The target was FliS from Lachnospiraceae, a protein of the family that chaperones flagellin in bacteria. The site addressed by the binder, a 116-residue nanobody, was a mostly helical surface bordered by a few loop residues.

Target sequence: MSMVENQEKTMASNDRQDKLLMETCIKHLIQYAATIKISRGAQGDESIGRLRKIIGEMEAYWNLSDRKGRVEQFDKTLRRAVQTGRTNGVSEEQKIAAVNGLYRYASEMISAQGAEAADRIKEVQSVIRELADGWGMDKE

Starting nanobody: QLQLVESGGGLVQAGGSLRLSCTASGSTYQMGWFRQGPGKEREFVAVILRDGSSAYYVDSVKGRFTISRDNAKNTLYLQMNSLKSEDTAVYYCAAARTVSGFLDYWGKGTRVTVSS

Co-folded model of the target and the binder:
Amino acid sequence: MSMVENQEKTMASNDRQDKLLMETCIKHLIQYAATIKISRGAQGDESIGRLRKIIGEMEAYWNLSDRKGRVEQFDKTLRRAVQTGRTNGVSEEQKIAAVNGLYRYASEMISAQGAEAADRIKEVQSVIRELADGWGMDKE
Amino acid sequence: QLQLVESGGGLVQAGGSLRLSCTASGSTYQMGWFRQGPGKEREFVAVILRDGSSAYYVDSVKGRFTISRDNAKNTLYLQMNSLKSEDTAVYYCAAARTVSGFLDYWGKGTRVTVSS
């Protein structure tokens, strides 16, 4: 790689901190989706669909994995939850981490251009509201 | 109604430093800085969580800019060092009042001009 190419990056962030935040966020979104699948059944499917879509978009944007990735893990976790009737809990710290990851992703989308980024911002806002309601995070 | 007022912008020579402030009229959950350069779209600069321990930056400012907040004063800061001409922009403070509010509030901005 030439010195000129090293001085100018045009790609999404490669920061290890950002990738770890995204992976942590996705992990907790998966647990939330599993929880509402059990508790809401079909009534949760629209929310689950939004979560699955945003997880796939986040994974692609941050280049987290292009193999058996987070969407596959999402599908596996939901199948297991249906089969067992059980999910793992999510601590208060984990709920905060999930929301913080979504905020970071949305902030990145604000910097991006085009109609796709605008749509993703609306999707992230919808998911944040879903989590805040489901986890009771706006209580005061 | 949360109000955000930025200050600290101005004219500075390349290589110089500036510190921006943003005072909120009440407590906030998350705060951040965005900027819009001449002829460019608005871009993310930095965000900081309420606990002050986690901060995230766009790659182009890492190592040069530091975001911080003082929750007792409801004030957000951006320390900008080693300024470059490409940092010229109007800088906007943004905040979420609650978890679900997601950056619903924006200041009017403060102009930073970096001369070469």

None of these nanobodies was made or assayed, so every structure and binding effect is a prediction. Residues are numbered sequentially along each chain, without an antibody numbering scheme.

On the target, the site included a helical stretch bearing V99, N100, Y103 and I110, another bearing Q125, I128, R129 and A132, the loop residues M137 and D138, and the acidic pair D15 and D18. Both chains had a valine at position 99. Each round mutated the template, meaning the best design up to that point.

## Round 1: V99D and F102V

Together, V99D and F102V were predicted to diminish binding sharply. In the template, binder V99 nestled against target V99, A132 and M137, while binder F102 lay against target Y103, A106, Q125 and I128. The variant could not be placed reliably on FliS. A charge among nonpolar residues and the loss of an aromatic ring could each have been costly, but their effects were not separated. The starting design remained the template.

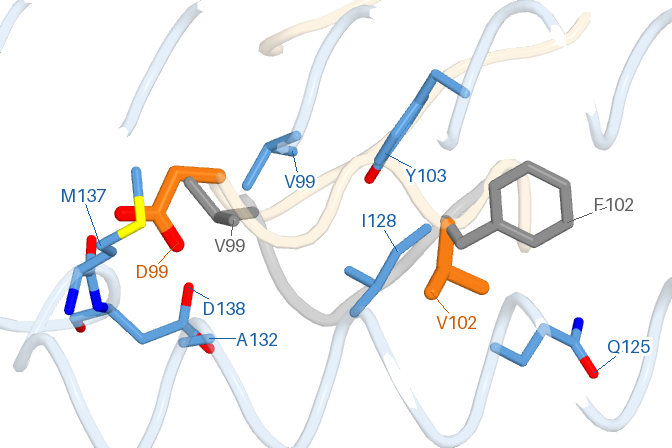
V99D and F102V laid onto the template's pose, with old side chains in gray, new ones in orange and target residues, including V99, Y103, I128 and M137, in blue. The close-ups each come from a single predicted structure, whose polar contacts are dashed; the discussion ignores those that don't recur across predictions.

## Round 2: Y29W and L49M

The pairing of Y29W with L49M was predicted to boost binding. At binder position 29, tyrosine had touched target V99, whereas the larger tryptophan reached target M137. Methionine at 49 kept leucine's contact with target N100, and binder F102 gained one with target I110. Either the broader ring or the more flexible methionine might have improved the fit. Both mutations entered the template.

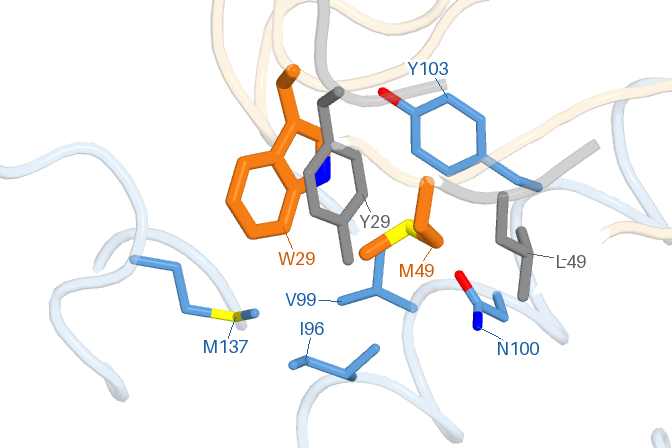
Y29W and L49M beside target I96, V99, N100, Y103 and M137.

## Round 3: V99W

Predicted binding fell steeply with V99W, and the mutation was dropped. Valine had fitted among target V99, A132 and M137 while its backbone hydrogen-bonded to target Y103 and D138. With tryptophan, no dependable binding arrangement emerged. Since both residues are hydrophobic, the likely problem was bulk.

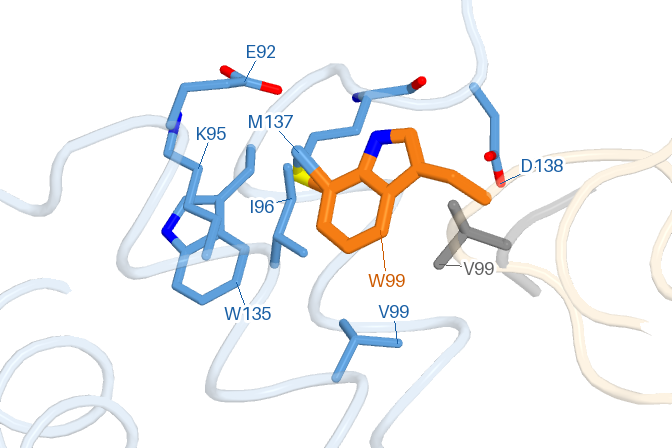
V99W with target I96, V99, W135, M137 and D138.

## Round 4: S100Q

S100Q was predicted to diminish binding. Serine had rested against target R129 and hydrogen-bonded to target D138 through both backbone and side chain. The longer glutamine instead touched target A132 and K139 and bonded to D133. Binder W29 picked up target I96, but binder V99 lost its backbone bond to D138. The new contacts apparently could not replace the hold on D138, and serine stayed.

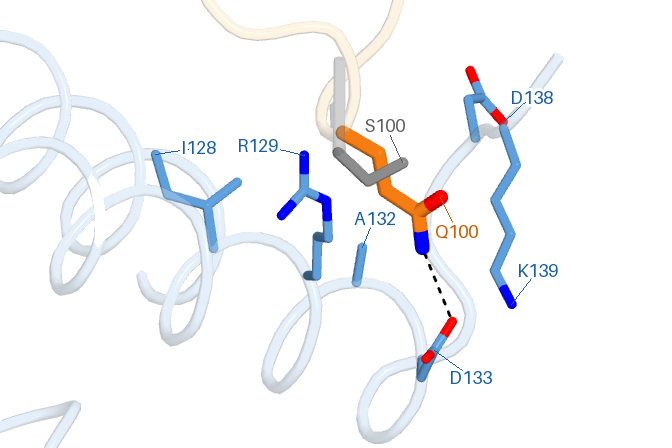
S100Q among target R129, A132, D133, D138 and K139.

## Round 5: A96V and T98N

A large drop in predicted binding followed A96V and T98N, so neither was kept. Binder A96 had sat against target Y103, and binder T98 against target D138. The modelled complex of the variant was too uncertain to assign new contacts. Valine may have crowded the tyrosine, or asparagine may have suited the loop poorly; the double mutation could not distinguish these explanations.

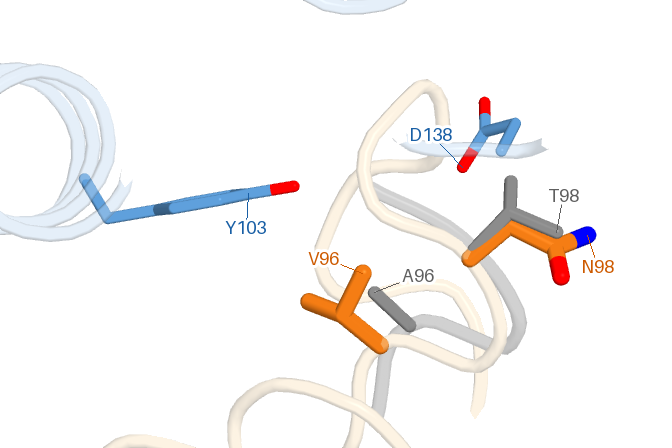
A96V and T98N near target Y103 and D138.

## Round 6: Q30I

Q30I was predicted to boost binding and joined the template. Both glutamine and isoleucine touched target Y103. Elsewhere, binder W29 gained target I96, and binder F102 exchanged target I110 for I121. A shorter, nonpolar side chain plausibly suited the tyrosine ring better than an amide, which is costly to bury without a hydrogen-bond partner.

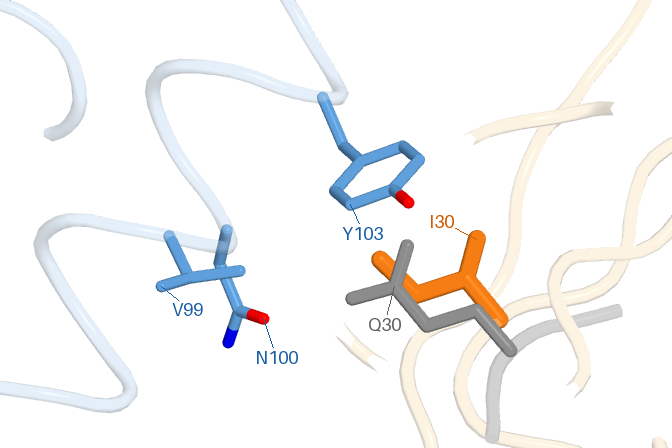
Q30I next to target V99, N100 and Y103.

## Round 7: W29Y

Restoring tyrosine with W29Y left predicted binding essentially unchanged. Tryptophan had by now been contacting target I96, V99 and M137, whereas tyrosine only grazed M137. Those contacts therefore seemed to contribute little. This also hinted that L49M had supplied the gain in round 2, although position 30 had changed since then. The template retained W29.

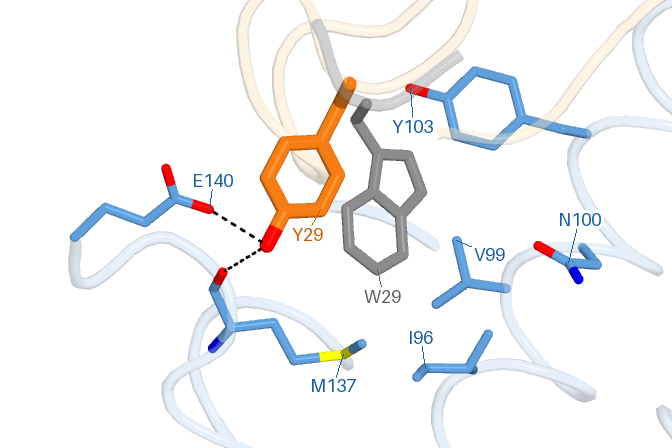
W29Y with target I96, V99, Y103 and M137.

## Round 8: S100R

S100R was predicted to diminish binding greatly. Arginine formed salt bridges with target D133 and D138 and touched A132, but gave up serine's hydrogen bonds to D138 and its contact with target R129. Binder V99 and F102 also lost their backbone bonds to target D138 and Y103, respectively. New backbone bonds appeared, from binder G101 to target Y103 and from binder R42 to target Q113. The long side chain probably displaced the binder loop at a cost that favorable charges could not repay. Serine was retained.

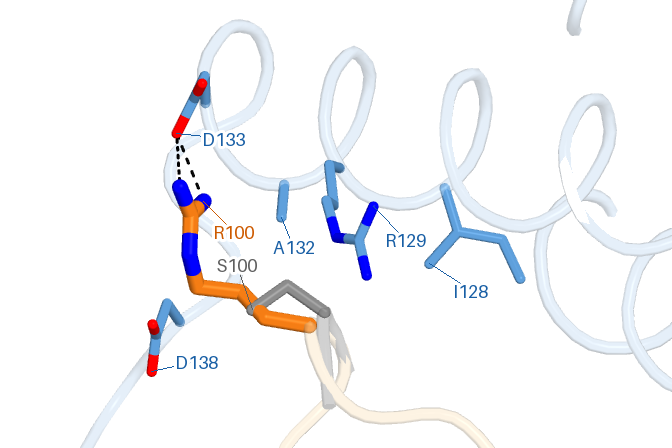
S100R among target R129, A132, D133 and D138.

## Round 9: I30A

With I30A came a large predicted boost in binding. Alanine still touched target Y103, and now binder M49 reached that ring too, while binder Y56 gained target N100. Contacts with target I96, Q17 and I121 were lost, and binder D59 came near the like charge of target D18. One reading was that trimming the side chain let its neighbors settle around Y103 and N100, outweighing those costs. A30 was carried forward.

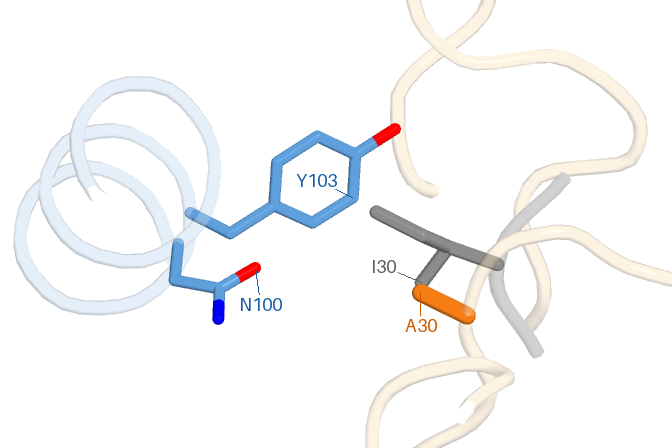
I30A beside target N100 and Y103.

## Round 10: V99Y

The V99Y mutation was predicted to diminish binding severely and was set aside. Tyrosine kept both backbone bonds and the contacts with target V99 and M137, but leaned on target D138 in place of A132. Binder F102 lost its backbone bond to target Y103. As with tryptophan, an aromatic ring seemed too large for the space valine occupied.

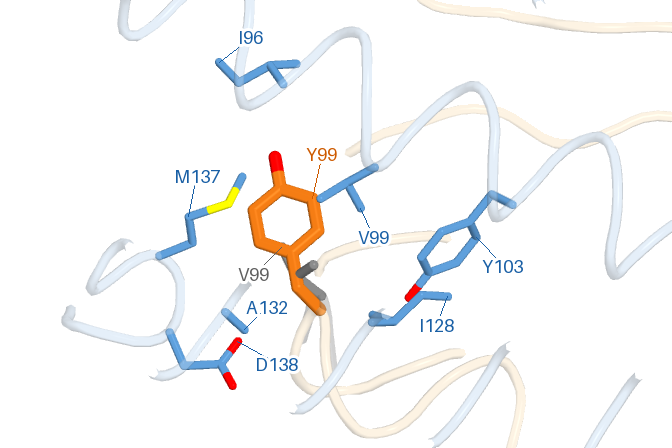
V99Y surrounded by target V99, Y103, A132, M137 and D138.

## Round 11: A30Y

A30Y diminished predicted binding. Tyrosine touched target Y103 as alanine had, but binder M49 lost its contact with that ring, and binder T98 lost its backbone bond to it. Binder Y56 shifted from target N100 back to Q17. This partly reversed the changes of round 9, supporting the idea that alanine left room for its neighbors. The template kept A30.

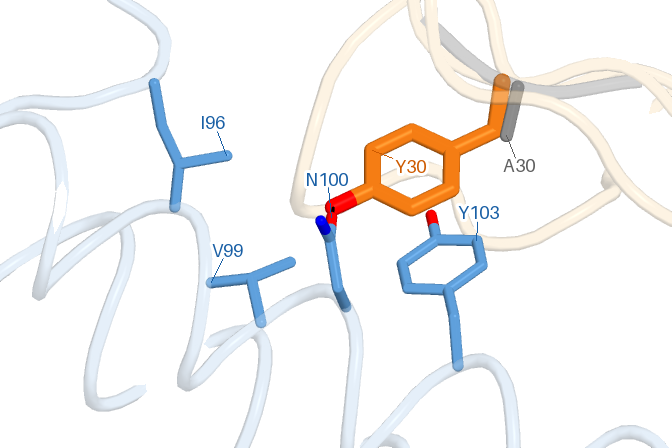
A30Y near target I96, V99, N100 and Y103.

## Round 12: T98V

T98V made no appreciable difference to predicted binding. Valine, which has nearly threonine's shape but no hydroxyl, preserved the contact with target D138 and lost the backbone hydrogen bond to target Y103. That particular bond appeared dispensable. With nothing gained, T98 stayed.

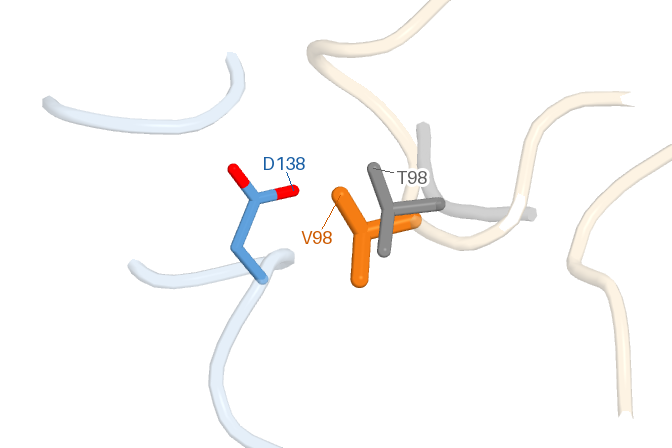
T98V alongside target D138.

## Round 13: M49F and A96L

In combination, M49F and A96L were predicted to diminish binding strongly, and both were discarded. Phenylalanine still touched target N100 and Y103, and leucine still touched Y103. However, binder A30 lost its contact with Y103, binder Y56 moved from target N100 to Q17, and binder W29 regained target I96. Extra bulk around Y103 probably undid the close fit, though neither mutation could be blamed individually.

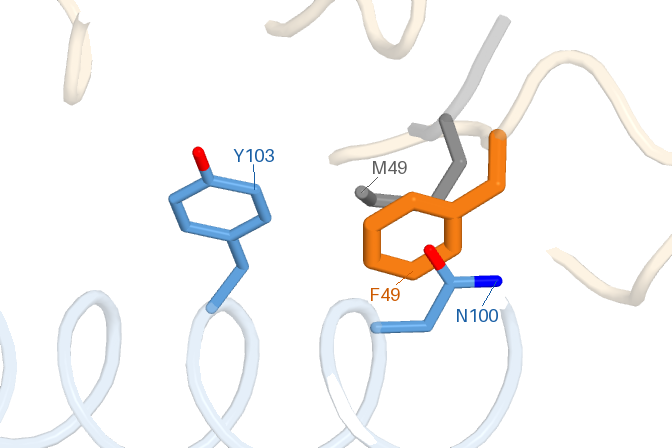
M49F with target N100 and Y103.

## Round 14: W29I

Predicted binding held about steady with W29I. Tryptophan had contacted target V99, Y103 and M137, and isoleucine kept only Y103. Binder S54 gained a hydrogen bond to target N100, while binder F102 lost target Q125. Position 29 again appeared tolerant, and the template was left as it was.

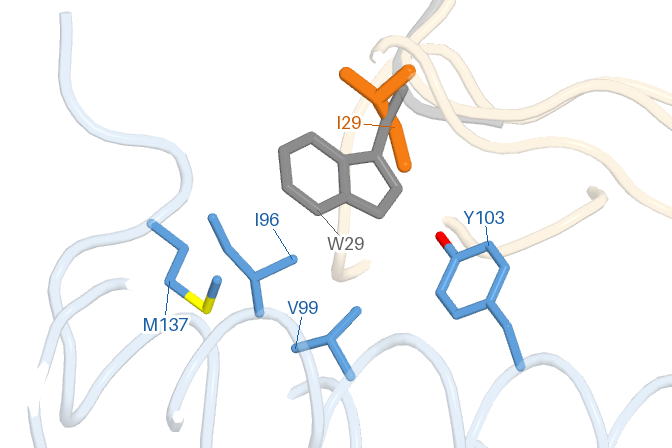
W29I beside target I96, V99, Y103 and M137.

## Round 15: S54R

S54R was predicted to diminish binding and was not adopted. Serine and arginine each only brushed target N100, so the contacts did not explain the decline.

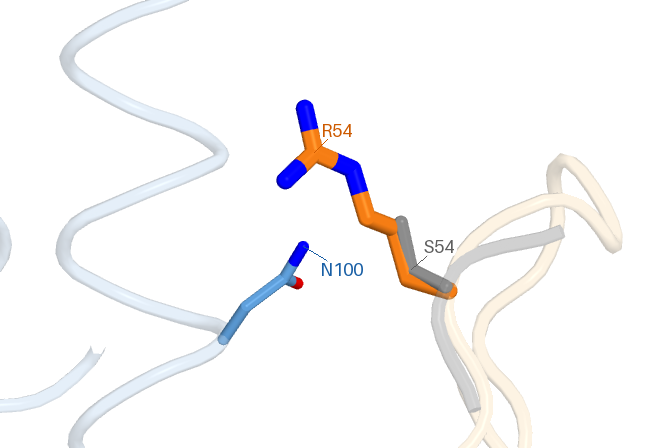
S54R near target N100.

## What the predictions favored

The best design came from round 9 and carried Y29W, Q30A and L49M relative to the start. It was predicted to bind far better than the starting nanobody, with a confidently modelled interface.

Final nanobody: QLQLVESGGGLVQAGGSLRLSCTASGSTWAMGWFRQGPGKEREFVAVIMRDGSSAYYVDSVKGRFTISRDNAKNTLYLQMNSLKSEDTAVYYCAAARTVSGFLDYWGKGTRVTVSS

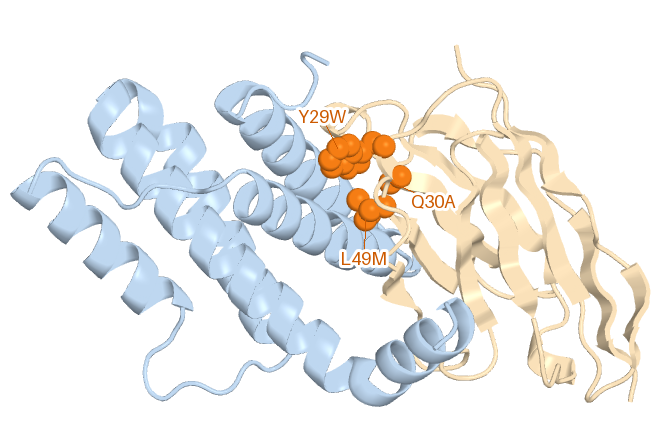
The whole final complex, with the target in pale blue, the binder in pale orange and the side chains that differ from the start as orange spheres.

The predictions favored a close fit around target Y103, which was contacted by binder W29, A30, M49, A96 and F102. Alanine was the best residue tried at position 30, accompanied by flexible methionine at 49 and small alanine at 96. The aromatic F102 spanned target Y103, A106, I110, Q125 and I128. The preferences at 49, 96 and 102 were less certain, because each was changed only alongside another position.

The binder loop also did best with compact, hydrophobic valine at 99 and short, hydrogen-bonding serine at 100, which together held target D138. Binder F34, F44 and Y56 extended the interface with aromatic contacts but were never varied. Position 29 accepted tryptophan, tyrosine or isoleucine, and position 98 accepted threonine or valine.

The predictions argued against aromatic rings at binder positions 30 and 99, long side chains at 100 and arginine at 54, as well as the paired changes that enlarged 96 or combined a charge at 99 with a smaller residue at 102. Overall, they favored side chains that left room around target Y103 and preserved the backbone bonds to target D138, even over those offering new salt bridges.